Mutating a minibinder against UbiE

The target is the ubiquinone/menaquinone biosynthesis C-methyltransferase UbiE from Jeotgalicoccus.

Target sequence: MAENIFNRMAKKYDNEQRIELANTVAVEVRKHLPADSNKTLIDYGCGTGLIGLQFTDYFKQLIFSDISEGMMEVVSEKIEAGNVKNAETRAADELNESEADVIIVSLVMLHVPEYKELIKKLYTLLNDSGQLIIADFDKNETVYHEKVHNGFTHDEMHSALIDAGFKTAVIKTFYRGENIFMNKDASVFIASAVK

Starting binder sequence: SPPNLSPAERRELRRDLDELFNVMYDLAYFLMPSGGRPLPGMQGILDEARRDFDELAAIARHYPELQEEVEFFEMGHEYVRPRL

Computed backbone of the complex, before any changes:
């Protein structure tokens, strides 16, 4: 049986640069989390769990989902090794409507061609007054052709969130780093939207 | 003879190699079967990363502790290239 190259690459994902970026994003995400720990988090597009696993003490339940089986395997191993009893992995098609109080989508939307449809799906997964938190790259005109995702403007993201039905959306750039996007300098926004 | 890099310089080289691997990983993630189609510009990204990698690898090949990073870039490149 041939080794799955993509799964092997997922095992190298936790390099120093990825961990540094994840920690920077997690610090900002934490500022937007509810004070009440009796809530459910979905880390959507969780990768190896570098961000969502930092919040195990902030939620009653954490659900990690990624379309990559290799990523979900790594997260599952981390959950087991850390004895993290309030966390589980779950396939994206097994996520339930009105299940989550907070959904985090970090550095995922740039990879999703139909990102507006994803935002609408995530809206349905939230409880009333639930919160969607997106961290992703600001539009970077020095990065590539217009048809390759090179980030989002605040207006694009705000419009997509309001069109999906969120009552409010606040978006701000919080970080600029060297060589963090396709080996180019980039800035990162956080968007916080309430159902 | 191989360049005589300090431990700090070897750590910086590893970081540079990891950044190039991250490019390969991001392209691979975008091209995975449930993802998008190849887009204009991706070939240019791949080619630029390959050129930068070749320069760094000429140095890194002399350091056993950097061979994993070299291997992972090549693996990612071999995944991405035929899909563009």
């Amino acid at each position: 049986m041939a080794e799955n190259i993509f799964n092997r690459m997922a095992k190298k994902y936790d390099n120093e640069q990825r961990i540094e970026l994840a920690n920077t994003v997690a610090v900002e995400v934490r500022k937007h989390l509810p004070a009440d720990s009796n809530k459910t988090l979905i880390d959507y597009g969780c990768g190896t769990g570098l961000i969502g696993l930092q919040f195990t003490d902030y939620f009653k339940q954490l659900i990690f989902s990624d379309i990559s089986e290799g990523m979900m395997e790594v997260v599952s191993e981390k959950i087991e090794a850390g004895n993290v009893k309030n966390a589980e992995t779950r396939a994206a098609d097994e996520l339930n409507e009105s299940e989550a109080d907070v959904i985090i989508v970090s550095l995922v939307m740039l990879h999703v061609p139909e990102y507006k449809e994803l935002i609408k799906k995530l809206y349905t997964l939230l409880n009333d007054s639930g919160q969607l938190i997106i961290a992703d790259f600001d539009k970077n005109e020095t990065v590539y052709h217009e048809k390759v995702h090179n980030g989002f403007t605040h207006d694009e993201m705000h419009s997509a969130l309001i069109d999906a039905g969120f009552k409010t959306a606040v978006i701000k750039t919080f970080y600029r780093g060297e060589n963090i996007f396709m080996n180019k300098d980039a800035s990162v926004f956080i968007a916080s939207a309430v159902k | 003879s191989p360049p005589n890099l300090s431990p700090a310089e070897r750590r910086e080289l590893r970081r540079d190699l990891d950044e190039l691997f991250n490019v390969m990983y991001d392209l691979a993630y975008f091209l995975m079967p449930s993802g998008g189609r190849p887009l204009p510009g991706m070939q240019g990204i791949l080619d630029e990363a390959r050129r930068d990698f070749d320069e760094l690898a000429a140095i890194a090949r002399h350091y056993p502790e950097l061979q994993e990073e070299v291997e992972f870039f090549e693996m990612g490149h071999e995944y991405v290239r035929p899909r563009l």

Every structure and change in binding described here is a computational prediction, not an experimental observation.

The starting binder is our template, meaning the best design so far, and we begin by changing Asp26 to Gly in its first helix. This design is predicted to bind more weakly. The aspartate forms a salt bridge with the target's Arg18 and rests against its His111 and Met182. Glycine has no side chain to fill that space and tends to loosen a helix. Either could matter, but the mutant cannot be placed reliably on the target, so we keep the template.

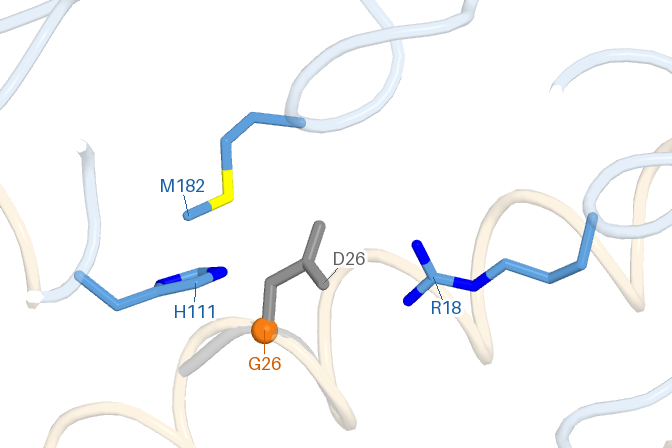
Asp26 to Gly, overlaid on the template's pose, with the old side chain in gray, the new residue in orange and target residues Arg18, His111 and Met182 in blue. These views use one predicted model apiece and draw its polar contacts as dashes; the text goes by what most predictions agree on, which may be fewer bonds.

Two turns back along the helix, Asp18 to Leu is expected to hurt. The aspartate pairs with the target's Lys12 and lies against its Asn15. The mutant's position is uncertain, but a hydrocarbon side chain is plausibly a poor substitute among such polar neighbors.

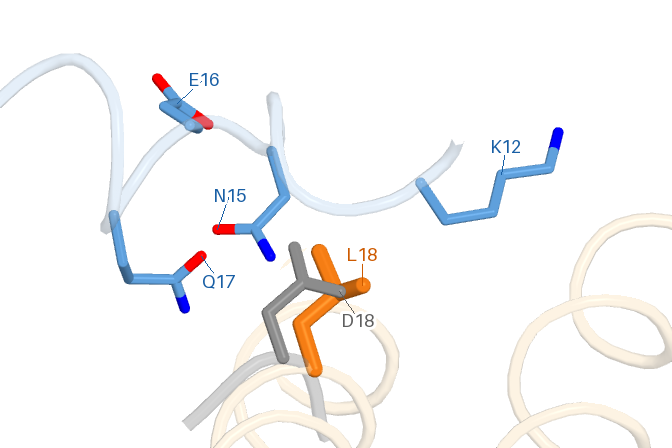
Asp18 to Leu, with target residues Lys12, Asn15, Glu16 and Gln17.

In the binder's second helix, Met42 to Gln is predicted to be damaging. The methionine only grazes the target's Val148, and no dependable arrangement emerges for the mutant complex, so the contacts do not explain this result. Methionine stays.

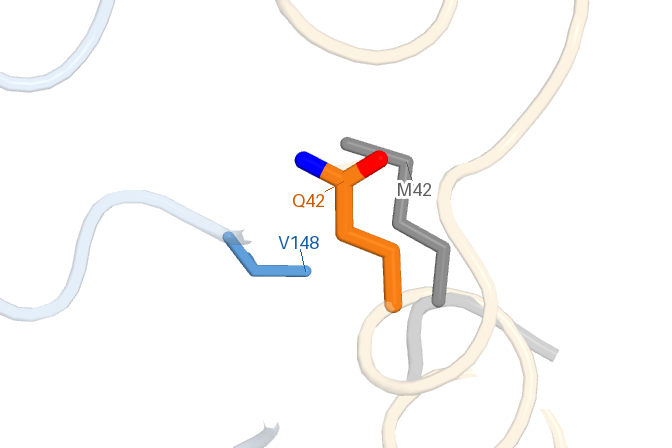
Met42 to Gln, overlaid on the template's pose, beside target residue Val148.

Back in the first helix, changing Asp18 to Gln gives a design predicted to bind more weakly, again without a clear binding geometry. Glutamine is polar but, like leucine, cannot form a salt bridge with the target's Lys12. Together the two mutations suggest that the negative charge matters here, and we retain the aspartate.

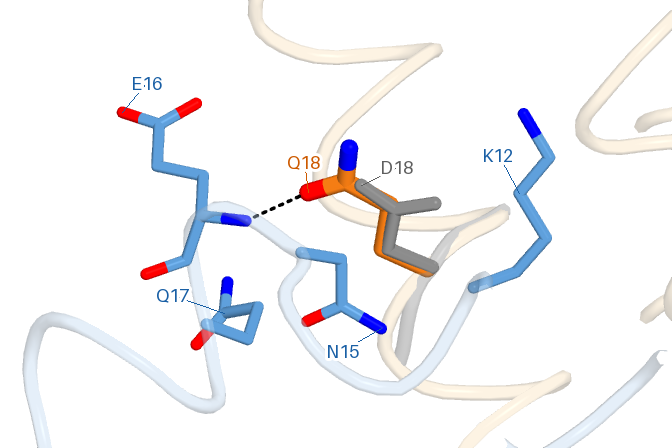
Asp18 to Gln, with target residues Lys12, Asn15, Glu16 and Gln17.

Next door, Glu19 to Tyr is predicted to be tolerated, with binding about the same. The glutamate leans on the target's Gln17. Tyrosine keeps that contact, reaches the target's Asn179 and Asn183, and hydrogen bonds to the Asn179 backbone. Other contacts shift too, with the binder's Tyr79 meeting target Phe6 as its Tyr29 leaves it. Extra contacts need not mean a better design, and the template is unchanged.

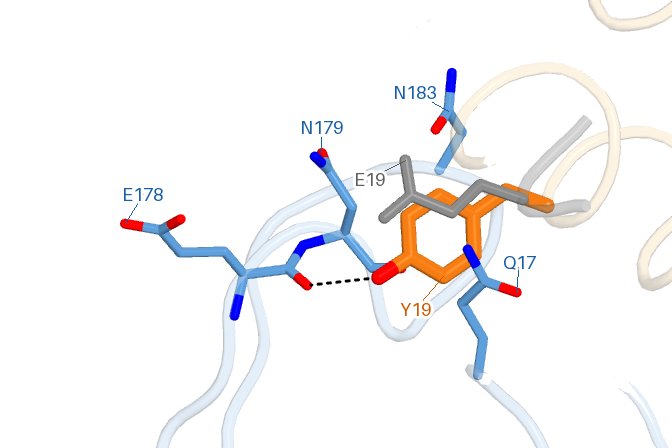
Glu19 to Tyr, with target residues Gln17, Glu178, Asn179 and Asn183.

Farther along the first helix, Phe30 to His is expected neither to help nor to hurt. The phenylalanine only brushes the target's Leu110, His111 and His149, whereas histidine hydrogen bonds to the backbone of His111 and sits against target Pro113. The binder also gains contacts with target Ala10 and Tyr13, but its Asn22 and Asp26 lose their hydrogen bond and salt bridge to target Arg18. Gains and losses may cancel, and we leave this mutation behind.

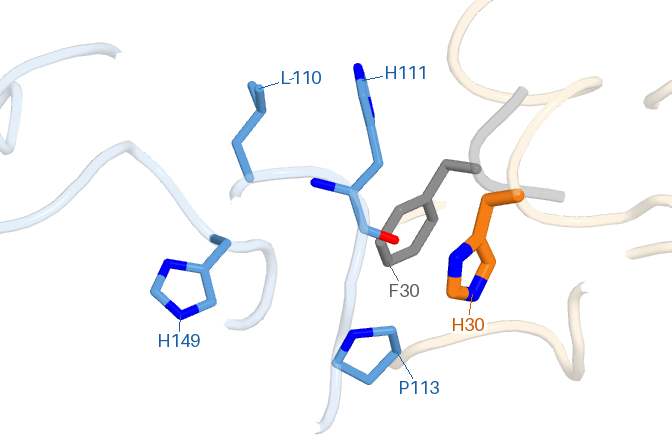
Phe30 to His, with target residues Leu110, His111, Pro113 and His149.

In the third helix, Glu71 to Asn leaves predicted binding essentially unchanged. Neither side chain makes lasting contact with the target. The binder's Asp26 slips away from target His111, apparently at little cost, and the template stands.

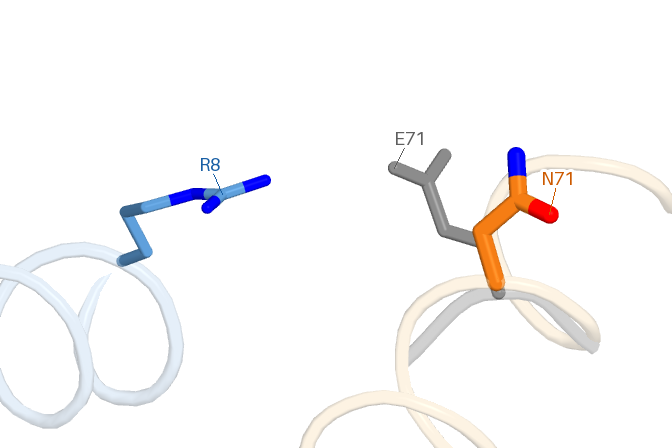
Glu71 to Asn, with target residue Arg8.

At the same position, Glu71 to Met is predicted to be neutral. Methionine also finds no steady partner, although the binder's Arg15 and Asn22 add contacts with target Gln17 and Arg18. Charged, polar and hydrophobic residues fare alike here, probably because the position contributes little to the interface. We keep the glutamate.

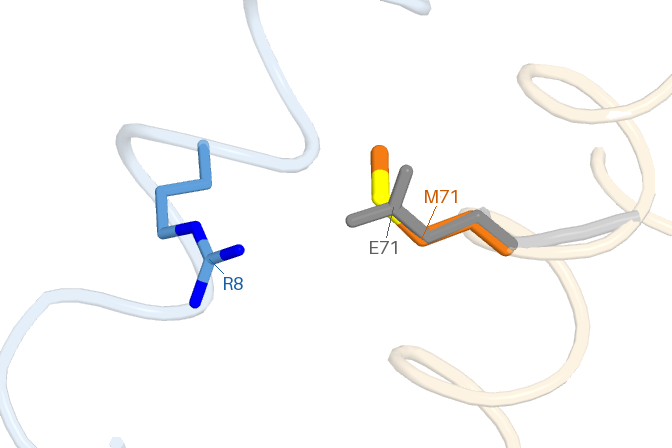
Glu71 to Met, with target residue Arg8.

Returning to the first helix, we change Asp26 to Tyr, which is expected to hurt. The mutant has no trustworthy placement, so we can only infer that a large ring fits badly where aspartate sits among the target's Arg18, His111 and Met182. The mutation is set aside.

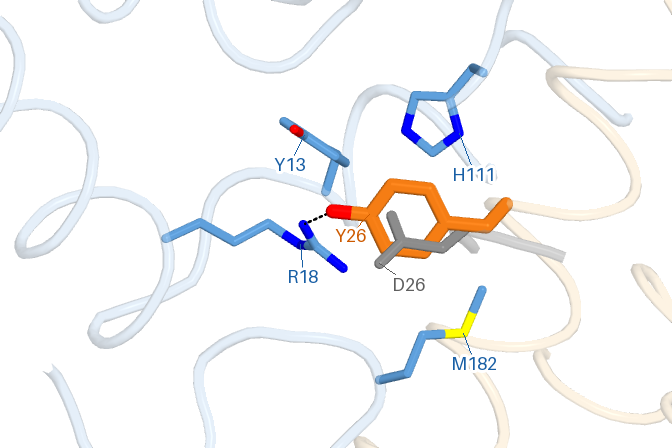
Asp26 to Tyr, with target residues Tyr13, Arg18, His111 and Met182.

With Asp26 to His, the design is predicted to bind more weakly, and its position on the target is likewise unresolved. Glycine, tyrosine and histidine all give up the negative charge facing target Arg18, but all also differ markedly from aspartate in size and shape. These designs cannot separate charge from fit. Aspartate remains.

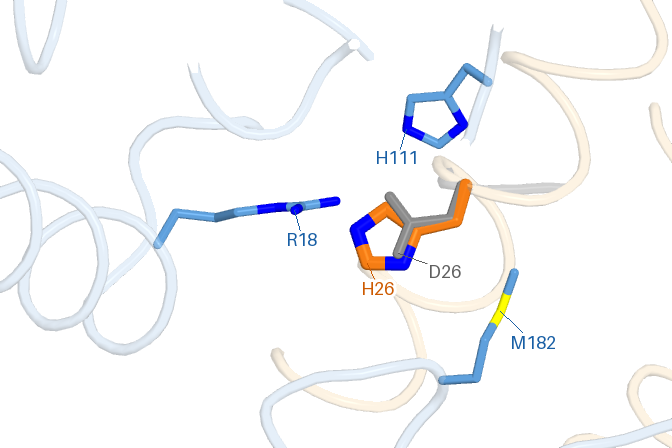
Asp26 to His, overlaid on the template's pose, with target residues Arg18, His111 and Met182.

Toward the end of the first helix we change Pro33 to Tyr, and the design is predicted to bind far more tightly. Proline makes no consistent contact with the target, while tyrosine settles against its Ile67, Val108, His111 and Val112. The likely explanation is that the ring covers a largely hydrophobic patch that proline cannot reach, though removing proline may also ease the helix. Elsewhere, the binder's Asn22 gains a backbone hydrogen bond with target Arg18, and its Tyr25 meets target Ala10. This design becomes the template.

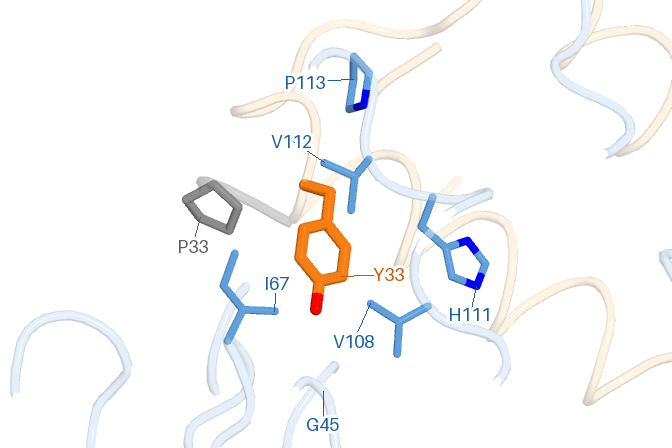
Pro33 to Tyr, with the earlier binder overlaid on the new pose, among target residues Gly45, Ile67, Val108, His111, Val112 and Pro113.

On this template, Tyr79 to Leu in the third helix is predicted to be tolerated, without a gain. The tyrosine lies against the target's Ile5 and Phe6, and leucine keeps Ile5 while trading Phe6 for target Arg8. Either side chain seems able to supply the nonpolar surface needed beside Ile5. We stay with tyrosine.

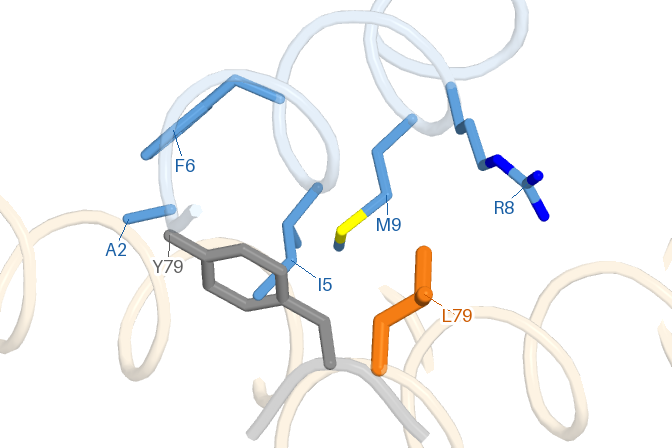
Tyr79 to Leu, with target residues Ala2, Ile5, Phe6, Arg8 and Met9.

In the first helix, Tyr25 to Met is predicted to be advantageous. The tyrosine touches the target's Phe6, Met9, Ala10, Tyr13 and Met71, of which methionine retains Phe6, Met9 and Tyr13. Meanwhile the binder's Tyr79 reaches target Met9, and its Glu69 no longer rests against target Lys12. Although methionine touches less, its flexible chain may conform to this hydrophobic surface better than a rigid ring. We carry it forward with Tyr33.

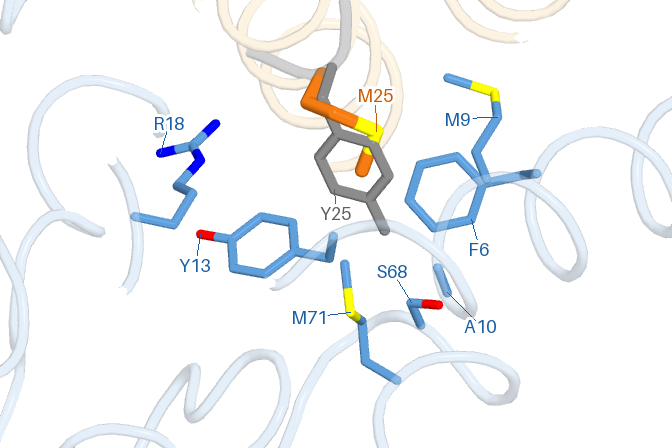
Tyr25 to Met, with target residues Phe6, Met9, Ala10, Tyr13, Arg18, Ser68 and Met71.

One residue along, Asp26 to Thr is expected to make little difference. Threonine stays against the target's Met182, but the salt bridge to target Arg18 disappears, as do the hydrogen bonds between that arginine and the binder's Asn22. So the charge appears dispensable, at least in this template. A preference for a compact polar side chain would fit all the substitutions here, although glycine, tyrosine and histidine belong to an earlier template. We keep Asp26.

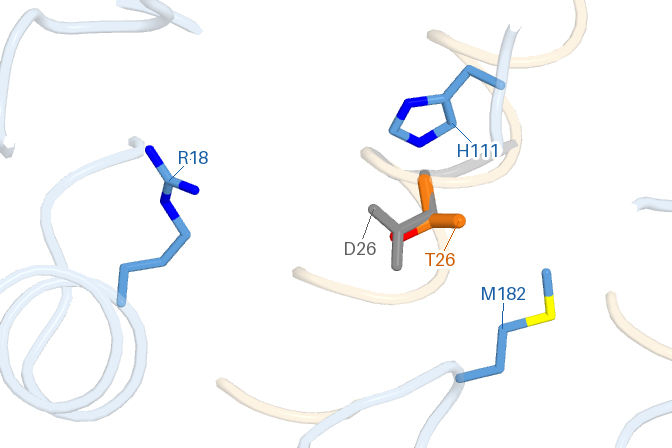
Asp26 to Thr, with target residues Arg18, His111 and Met182.

In the third helix, Phe72 to Asn yields a design predicted to bind more tightly. Phenylalanine contacts the target's Met9 and Lys12, and asparagine keeps only Lys12. At the same time, the binder's Met25 reaches target Met71 and its Glu78 meets target Ile5. A smaller, polar residue may suit the lysine and let the surrounding surfaces settle together, though the contacts do not establish this. The mutation joins the template.

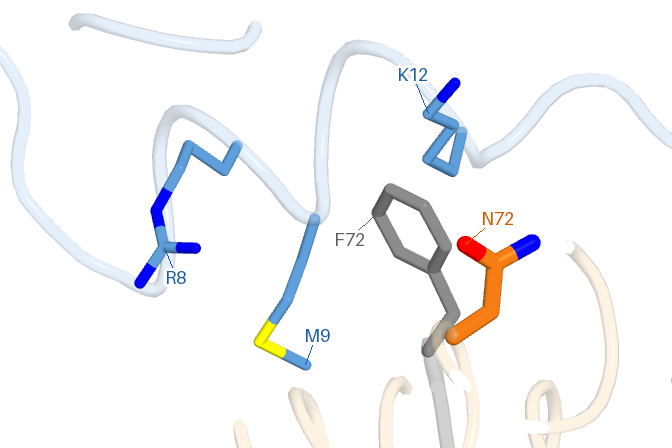
Phe72 to Asn, with target residues Arg8, Met9 and Lys12.

The best design overall combines Pro33 to Tyr, Tyr25 to Met and Phe72 to Asn, and it is predicted to bind far more tightly than the starting binder, with a confidently modelled interface.

Final binder sequence: SPPNLSPAERRELRRDLDELFNVMMDLAYFLMYSGGRPLPGMQGILDEARRDFDELAAIARHYPELQEEVENFEMGHEYVRPRL

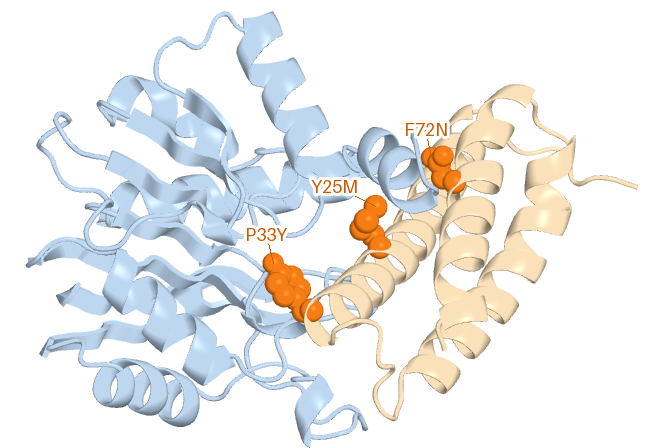
The whole final complex, with the target in pale blue, the binder in pale orange and the side chains that differ from the start as orange spheres.

So what does this target want from a binder? The predictions favor an interface carried mainly by the binder's first helix, with hydrophobic surfaces matched in shape. That means a tyrosine ring at position 33 against target Ile67, Val108, His111 and Val112, and a flexible methionine at 25 against target Phe6, Met9, Tyr13 and Met71. The binder's Phe21 and Tyr29 line the same surfaces, though no mutation tests them. On the polar side, the predictions favor aspartate at 18, near target Lys12 and Asn15, and a compact aspartate or threonine at 26, beside target Met182. In the third helix, they prefer asparagine to phenylalanine at 72, accept tyrosine or leucine at 79, and are indifferent among the residues tried at 71.

They disfavor leucine or glutamine at binder position 18, glycine or an aromatic ring at 26, and glutamine in place of Met42. Nor do they reward added contacts in themselves, as positions 19 and 30 show: how well a side chain suits its patch of the target seems to matter more than how much it touches.